# Minibinder design review: a bacterial PIN domain-containing protein

The target was a bacterial PIN domain-containing protein.

Target sequence: MPVSPGGCFRKARKRQQRFWRGNRRRTVRKLKLYLDTSVWNFFFADDAPEKRDITKRFFDSTQEGSYEIFISEVVIREINDAPEPKKKALFDLVNKYAPVELEITEEADELTEFYMERGIIPKGKRDDAFHVAIATAHEMDAIITWNYQHLANLRKSELFNGVNLEKGYTKRLELVTPMEVSRYES

Starting minibinder: VSEKTLEELFDELIRELKAARRAGRDLREVADAFVERNPSADAQFVYDVAYREKNGEYEELFGGAAR

Co-folded model of the target and the binder:
């Protein structure tokens, strides 16, 4: 066996140092993008053709190899609540793009309750907080969503990331729309 | 200008913000002027984009390179 397998000691400590030193260099890897249910819904949104077309171009870009895409059981449950034939179309879309399904953990449940206790999300919208908690617990780079009101806005982003840091989640989570992903640098 | 799409608004805003950032100008003032020129645009979105560009959040996420 080779004695010096180079780079084997890149540990969590080095990751924390890069964070605290303000390291802005990205590692050479695919971005990990959690897609909430709204992104899947807007693929078929003929009543909002601009957002629909942006959403379709976003999905095209995921096939070019720059991104890994993720969902969770919360997304699956929300799709299950849709009436037919929309439900079938959404599941066919999910099967086509084959996102990784993230496991719901106790840590994500606990973090969700912290978000709700802090009033970041209205009581009737707990699943919006749940998406953020799952993405945080699994160290996603970003949530992709069309939900400007509760997710993809600066005030909510700062509130979520503030709780995340308080609870020991040191990786910042970005909350952005499909448009920002597909158009930045274009 | 009354017909700008969401993508056209974003592209124009980002271009102006990046030019202002390179010039050392205040990005809040760029956003203020943009909102005034584009009354149909979502002002909260405009200010959010300006803040993210000022703090390098888009560059950190996307690496600053063209796709």
């Amino acid at each position: 066996m080779p004695v010096s397998p180079g780079g084997c000691f890149r540990k969590a400590r080095k990751r924390q140092q890069r964070f605290w030193r303000g390291n802005r260099r990205r590692t050479v890897r695919k971005l990990k993008l959690y897609l909430d249910t709204s992104v899947w819904n807007f693929f078929f949104a003929d009543d909002a053709p601009e957002k629909r077309d942006i959403t379709k171009r976003f999905f095209d870009s995921t096939q070019e190899g720059s991104y890994e895409i993720f969902i969770s059981e919360v997304v699956i449950r929300e799709i299950n609540d849709a009436p037919e034939p929309k439900k079938k179309a959404l599941f066919d879309l999910v099967n086509k793009y084959a996102p990784v399904e993230l496991e719901i953990t106790e840590e994500a449940d606990e973090l969700t309750e912290f978000y709700m206790e802090r009033g970041i999300i209205p009581k009737g919208k707990r699943d919006d907080a749940f998406h953020v908690a799952i993405a945080t617990a699994h160290e996603m780079d970003a949530i992709i969503t069309w939900n400007y009101q509760h997710l993809a806005n600066l005030r909510k982003s700062e509130l979520f990331n503030g709780v995340n840091l308080e609870k020991g989640y040191t990786k910042r989570l970005e909350l952005v729309t499909p448009m920002e992903v597909s158009r930045y640098e274009s | 200008v009354s017909e700008k799409t969401l993508e056209e608004l974003f592209d124009e805003l980002i271009r102006e913000l990046k030019a202002a950032r390179r010039a050392g100008r205040d990005l809040r003032e760029v956003a203020d002027a943009f909102v005034e020129r584009n009354p149909s645009a979502d002002a909260q979105f405009v200010y959010d984009v300006a803040y993210r560009e000022k703090n390098g959040e888009y560059e950190e996420l996307f690496g600053g390179a063209a796709r």

Every structure and every change in binding described here was computed, not measured.

## E7D and F62L

The first mutant carried E7D and F62L. The binder's Glu7, in helix 1, had formed salt bridges with the target's Arg57 and Arg183 and lain against Ile54. Its Phe62, in helix 4, had packed against the target's Leu31, Val181 and Tyr184.

With both swaps, the binder's predicted hold on the target loosened, and the starting design remained the current lead. The mutant could not be placed reliably on the target. Both side chains had become smaller, but their effects could not be separated here.

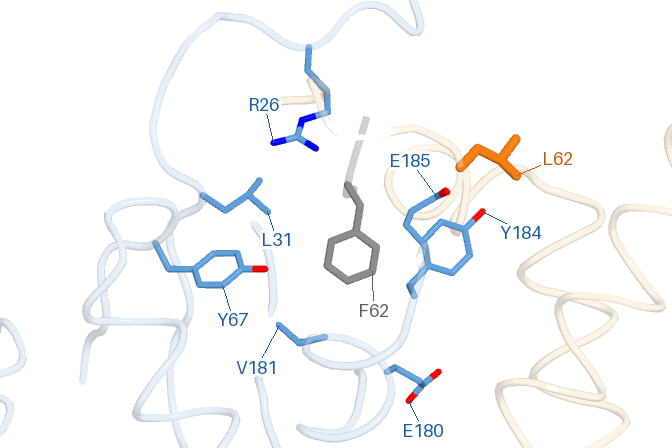
F62L overlaid on the earlier pose near target Leu31, Val181 and Tyr184, with the old side chain gray, the new one orange and target residues blue. Only one of the repeated predictions is pictured each time, with dashes for its possible hydrogen bonds; the description keeps to bonds found in a majority of the models.

## Y58M

Y58M replaced a tyrosine in the binder's helix 4 that had hydrogen-bonded to the target's Glu180 and rested against both Glu180 and Tyr184.

The predicted interface was far worse than that of the current lead, and no dependable pose emerged. Methionine has neither a hydroxyl nor a flat ring, so it probably gave up the hydrogen bond and the broad packing surface together.

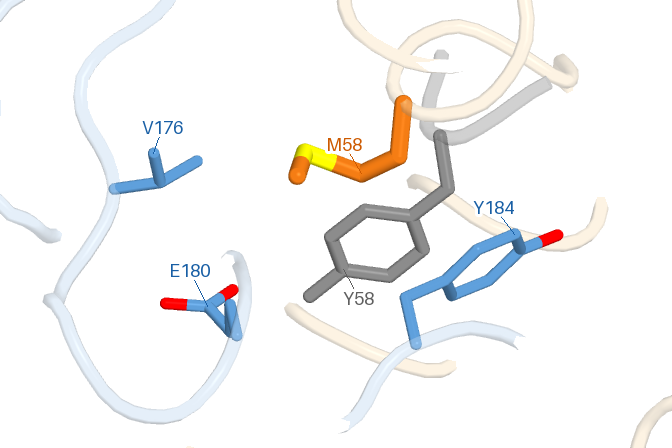
Y58M overlaid on the earlier pose, with target Val176, Glu180 and Tyr184.

## F62L

This mutant carried F62L alone, changing the binder ring that had sat among the target's Leu31, Val181 and Tyr184.

The swap seemed to hurt predicted binding badly, even more than the earlier pair had, and left the binding mode uncertain. Leucine is hydrophobic too, which suggested that this patch needed the size or shape of phenylalanine as well.

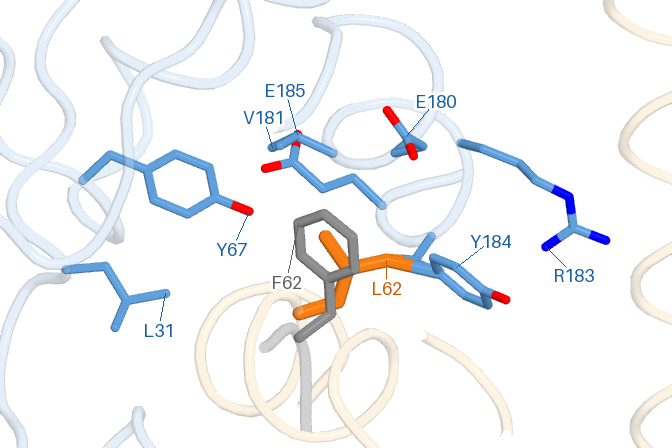
F62L beside target Leu31, Val181 and Tyr184.

## L61K

L61K put a positive charge in the binder's helix 4, where Leu61 had touched the target's Asp141, Ala142 and Glu174.

Carrying L61K, the binder was predicted to bind far worse than the current lead, and it found no convincing position. The two nearby acids might have appeared to invite a lysine. Leucine, however, had probably supplied compact nonpolar packing, and burying a charge in its place may have cost more than any salt bridge could repay.

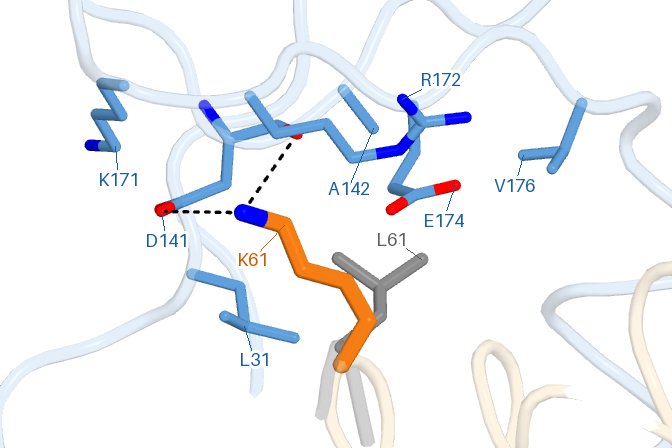
L61K beside target Leu31, Asp141, Ala142 and Glu174.

## E7Q

E7Q neutralized the binder glutamate that had paired with the target's Arg57 and Arg183 beside Ile54.

With this swap, the modelled grip on the target weakened, and the pose was too uncertain to interpret. Glutamine has nearly the same reach as glutamate and can still form hydrogen bonds, so the missing negative charge was the likely cause.

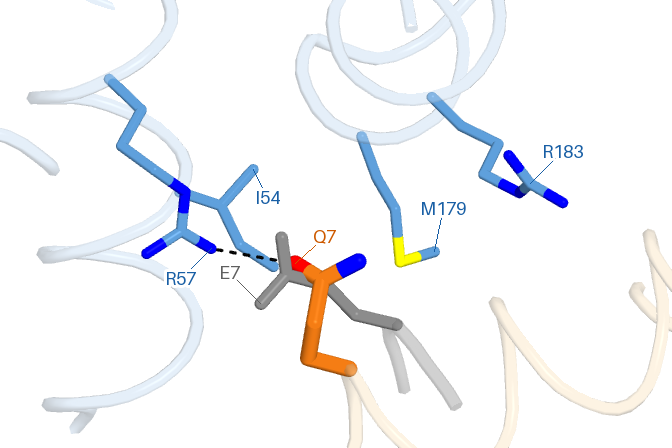
E7Q beside target Ile54, Arg57 and Arg183.

## R28E

R28E reversed a charge in the binder's helix 2, where Arg28 had made no lasting contact with the target.

The predicted interface was far better than that of the starting design, and this mutant became the current lead. Glu28 made no lasting contact either. The pose shifted, and the binder's Lys18 lost a hydrogen bond to the target's Tyr184. These contacts did not explain the gain; an effect on the binder's fold or its overall charge was possible.

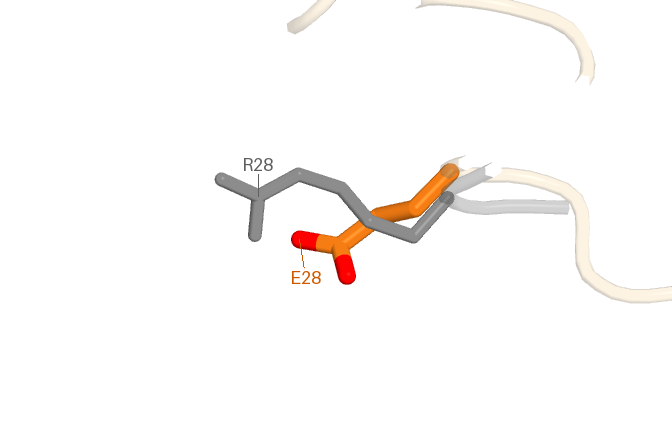
R28E, with no target residue close enough to be drawn.

## E7D

On the new lead, E7D shortened the binder's Glu7, which had still been touching the target's Ile54, Arg57 and Arg183.

The change appeared to do great harm to predicted binding. Yet Asp7 kept both salt bridges and the packing against Ile54. The pose moved, and the binder's Phe62 lost a contact with the target's Glu180. The shorter acid may have reached the arginines only by pulling the binder out of its preferred position. Taken with E7Q, this suggested that both charge and length mattered.

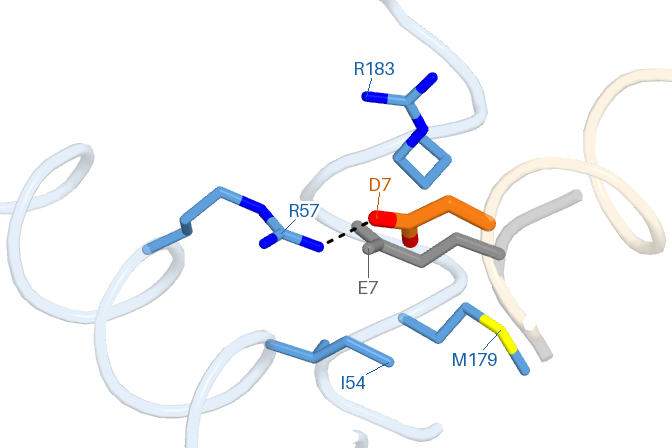
E7D beside target Ile54, Arg57 and Arg183.

## T5Y and F10Y

This mutant combined T5Y and F10Y. The binder's Thr5, in the loop before helix 1, had only grazed the target's Glu50. Its Phe10, within that helix, had packed against the target's Met179, Glu180 and Arg183.

Carrying the two tyrosines, the binder was expected to bind far worse than the current lead, and its placement was unreliable. An added hydroxyl at position 10 could have crowded a snug site, or the much larger residue at position 5 could have interfered. Neither swap was tested alone.

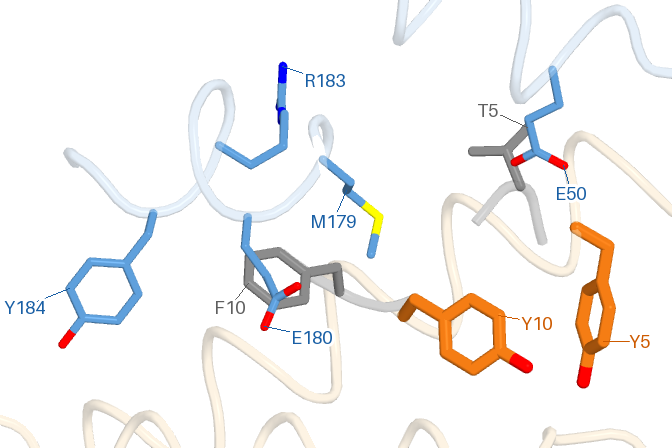
T5Y and F10Y overlaid on the earlier pose, with target Glu50, Met179, Glu180 and Arg183.

## F62H

F62H returned to the binder's Phe62, which in the current lead had lain against the target's Glu180, Val181 and Tyr184.

With histidine there, the predicted hold loosened sharply, and no trustworthy complex resulted. Histidine kept an aromatic ring, but a smaller and more polar one. Since leucine had also fared poorly, the site appeared to favor a side chain that was large, flat and hydrophobic all at once.

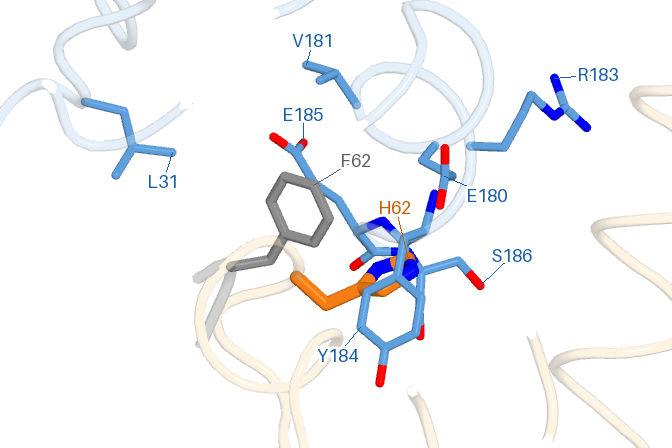
F62H overlaid on the earlier pose, with target Glu180, Val181 and Tyr184.

## L6M and G64A

The next mutant paired L6M with G64A. The binder's Leu6, in helix 1, had made a backbone hydrogen bond to the target's Glu50 and packed against Glu50 and Met179. Its Gly64, in the loop after helix 4, had just brushed the target's Arg26.

The computed interface was better than that of the current lead, so both swaps were carried forward. Met6 kept the earlier contacts and also reached the target's Lys51. Ala64 lightly touched the target's Val28, while the binder's Leu61 lost contact with the target's Val176. The longer, flexible methionine may have fitted the surface better, or alanine may have steadied the binder's tail; the gain could not be assigned to either.

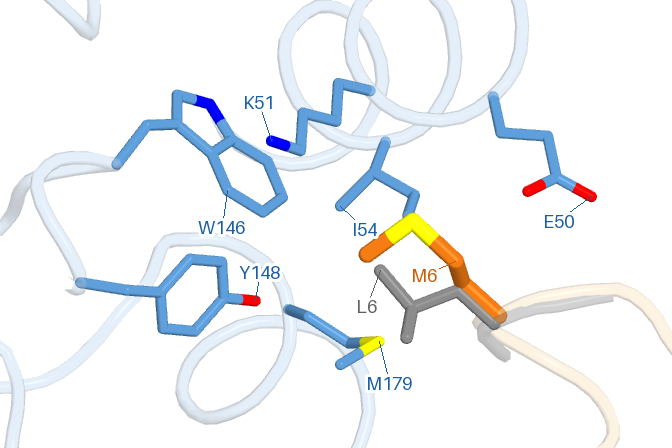
L6M beside target Glu50, Lys51, Trp146 and Met179.

## R52Y

R52Y replaced an arginine in the binder's helix 3 that had formed a salt bridge with the target's Glu180 and a hydrogen bond to the backbone of Leu175.

The swap seemed to damage predicted binding severely, and the mutant had no well-defined pose. Arginine can present a positive charge and several hydrogen-bond donors at the end of a long, flexible chain. A rigid, neutral tyrosine was unlikely to satisfy both partners.

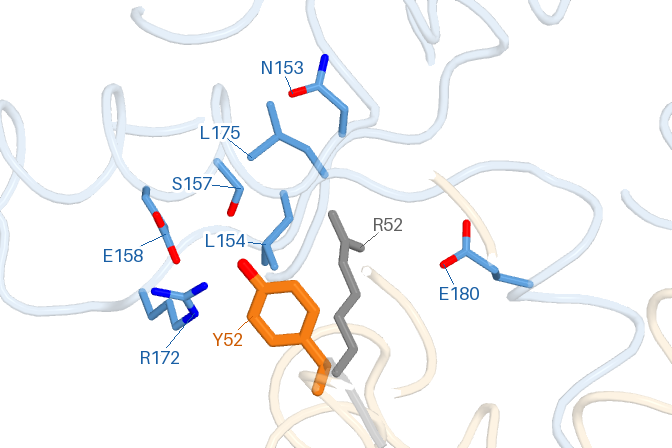
R52Y overlaid on the earlier pose, with target Leu154, Leu175 and Glu180.

## E57H

E57H changed the binder's Glu57 in helix 4. This residue had made a salt bridge with the target's Arg172 but had also sat close to the like charge of the target's Glu174.

Carrying E57H, the binder was predicted to bind better, and the mutant took over as the current lead. His57 hydrogen-bonded to Arg172 and packed against both Arg172 and Glu174. Elsewhere, the binder's Met6 gained contact with the target's Trp146, and its Ala65 left the target's Leu31. A mostly neutral ring probably suited this mixed-charge spot because it removed the repulsion while keeping a polar link.

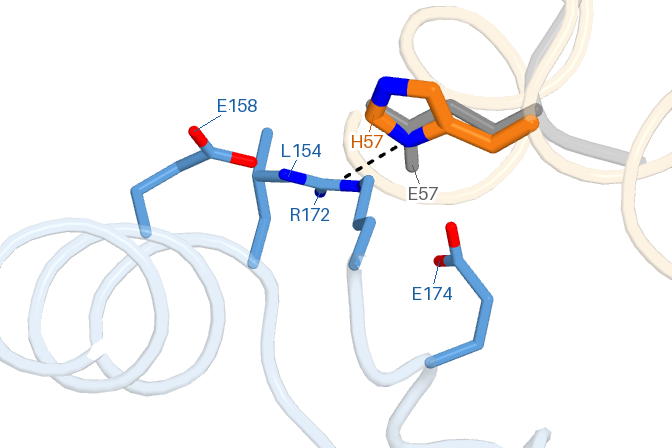
E57H beside target Arg172 and Glu174.

## F45W and Y51I

F45W and Y51I both lay in the binder's helix 3. Phe45 had packed against the target's Tyr148, Met179 and Glu180, and Tyr51 against the target's Leu154.

With these swaps, the predicted hold was essentially unchanged, and neither was kept. Trp45 touched only Met179, while Ile51 still met Leu154. The binder's Phe10 and Phe62 picked up contacts with the target's Tyr184 and Glu180, respectively, and its Glu60 came near the like charge of the target's Glu174. Both positions may have tolerated other hydrophobic residues, although opposing effects could also have cancelled.

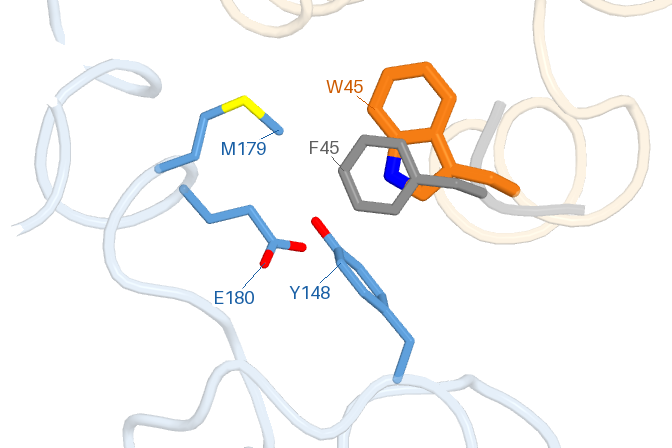
F45W beside target Tyr148, Met179 and Glu180.

## A65G

A65G removed a methyl group from the binder's C-terminal loop, where Ala65 had no persistent contact with the target in the current lead.

The predicted interface was about equal to that of the current lead, which stayed in place. Gly65 was likewise out of steady contact, so this position probably contributed little.

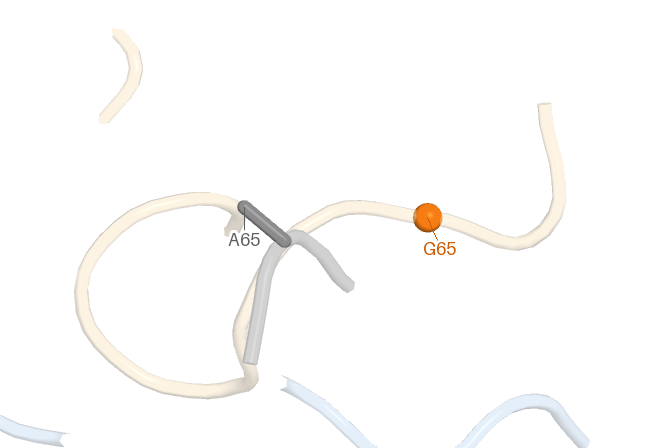
A65G with the old binder overlaid on the new pose and no target residue close enough to be drawn.

## E7K and V49P

This mutant combined E7K with V49P. The binder's Glu7 had bridged the target's Arg57 and Arg183, while its Val49, in helix 3, had made only glancing contact with the target's Glu180.

The pair seemed to hurt predicted binding greatly, and no credible pose was found. Lysine would have faced two positive arginines, and proline could have disrupted the helix carrying the binder's Arg52. Either might have been enough.

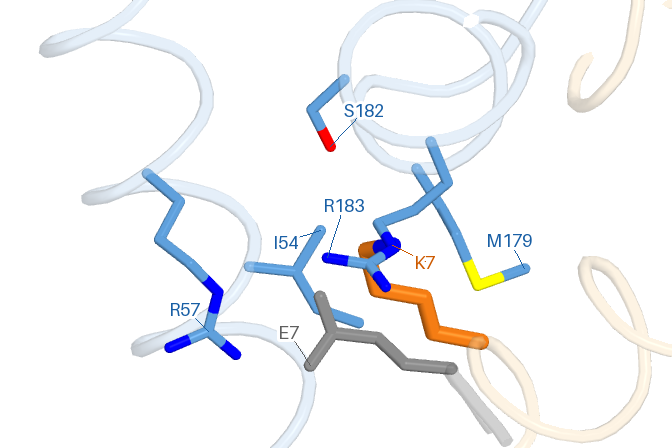
E7K overlaid on the earlier pose, with target Ile54, Arg57 and Arg183.

## E53F

E53F replaced a glutamate in the binder's helix 3 that had hydrogen-bonded to the target's Tyr184 and packed against it.

Carrying E53F, the binder was expected to bind worse than the current lead. Phe53 scarcely reached Tyr184, and the binder's Lys18 lost both its packing on that residue and its hydrogen bond to the backbone there. The binder's Glu7, Phe10 and Ala65 gained contacts with the target's Met179, Tyr184 and Leu31, respectively. This extra packing apparently did not make up for the lost polar links.

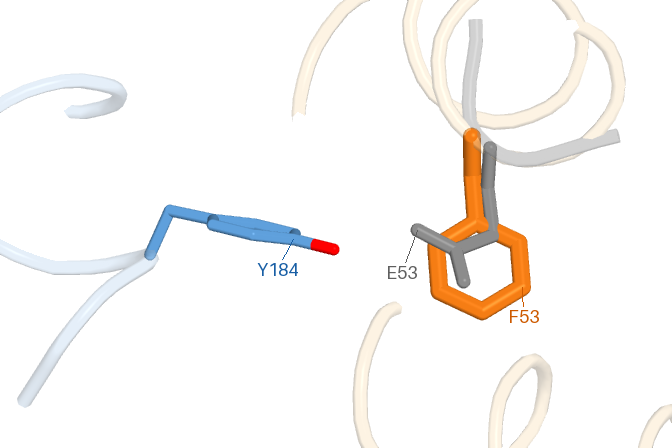
E53F beside target Tyr184, with the old binder overlaid on the new pose.

## T5N and K18V

In this mutant, T5N accompanied K18V. The binder's Thr5 had rested on the target's Glu50. Its Lys18, in helix 1, had packed against the target's Tyr184 and hydrogen-bonded to that residue's backbone.

With both swaps, the modelled hold became far weaker, and the current lead stood. Asn5 still touched Glu50, whereas Val18 had no stable contact with the target. The short valine, which is also a poorer helix former, was the more plausible cause, but it was not tested alone.

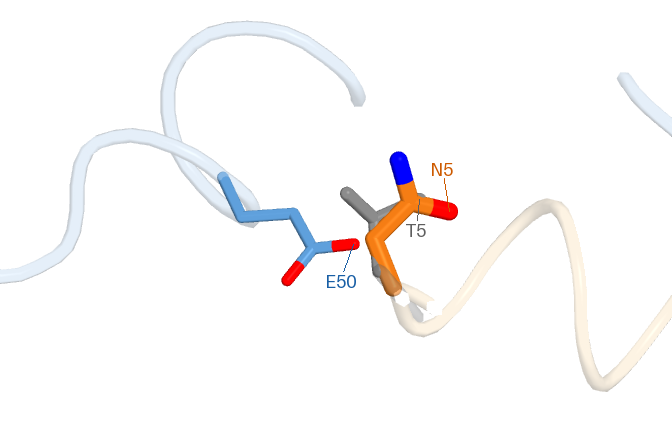
T5N beside target Glu50.

## The resulting design and what the predictions favored

The best design carried L6M, R28E, E57H and G64A. It was predicted to bind far better than the start, with a confidently modelled interface.

Final sequence: VSEKTMEELFDELIRELKAARRAGRDLEEVADAFVERNPSADAQFVYDVAYREKNGHYEELFGAAAR

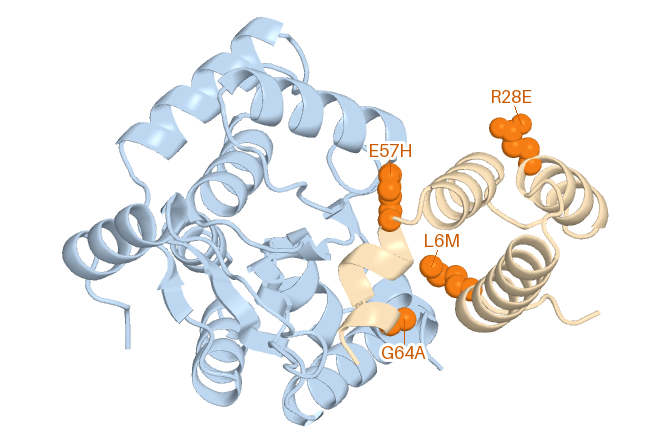
The final complex, with the target pale blue, the binder pale orange and the side chains that differ from the start shown as orange spheres.

The modelled interface centered on the target's helical stretch from Met179 to Tyr184. Around it, the predictions favored a binder with a full-length glutamate at position 7 for the target's Arg57 and Arg183, arginine at 52 and tyrosine at 58 for Glu180, and phenylalanine at 62 against Val181 and Tyr184. The binder's Glu53 appeared useful as a polar partner for Tyr184. Its Phe10 and Lys18 also looked worth keeping, although they were changed only in pairs.

Toward the edges, the predictions favored leucine over lysine at binder position 61, and histidine over glutamate at 57, facing the target's Arg172 and Glu174. They also favored Met6 together with Ala64 in the binder, and Glu28 away from the contact surface. Binder positions 45 and 51 accepted one pair of hydrophobic replacements, and 65 accepted glycine.

The predictions argued against shortening or neutralizing the binder's Glu7, shrinking its Phe62, burying a charge at 61, or trading the polar groups at 52, 53 and 58 for side chains unable to make the same bonds.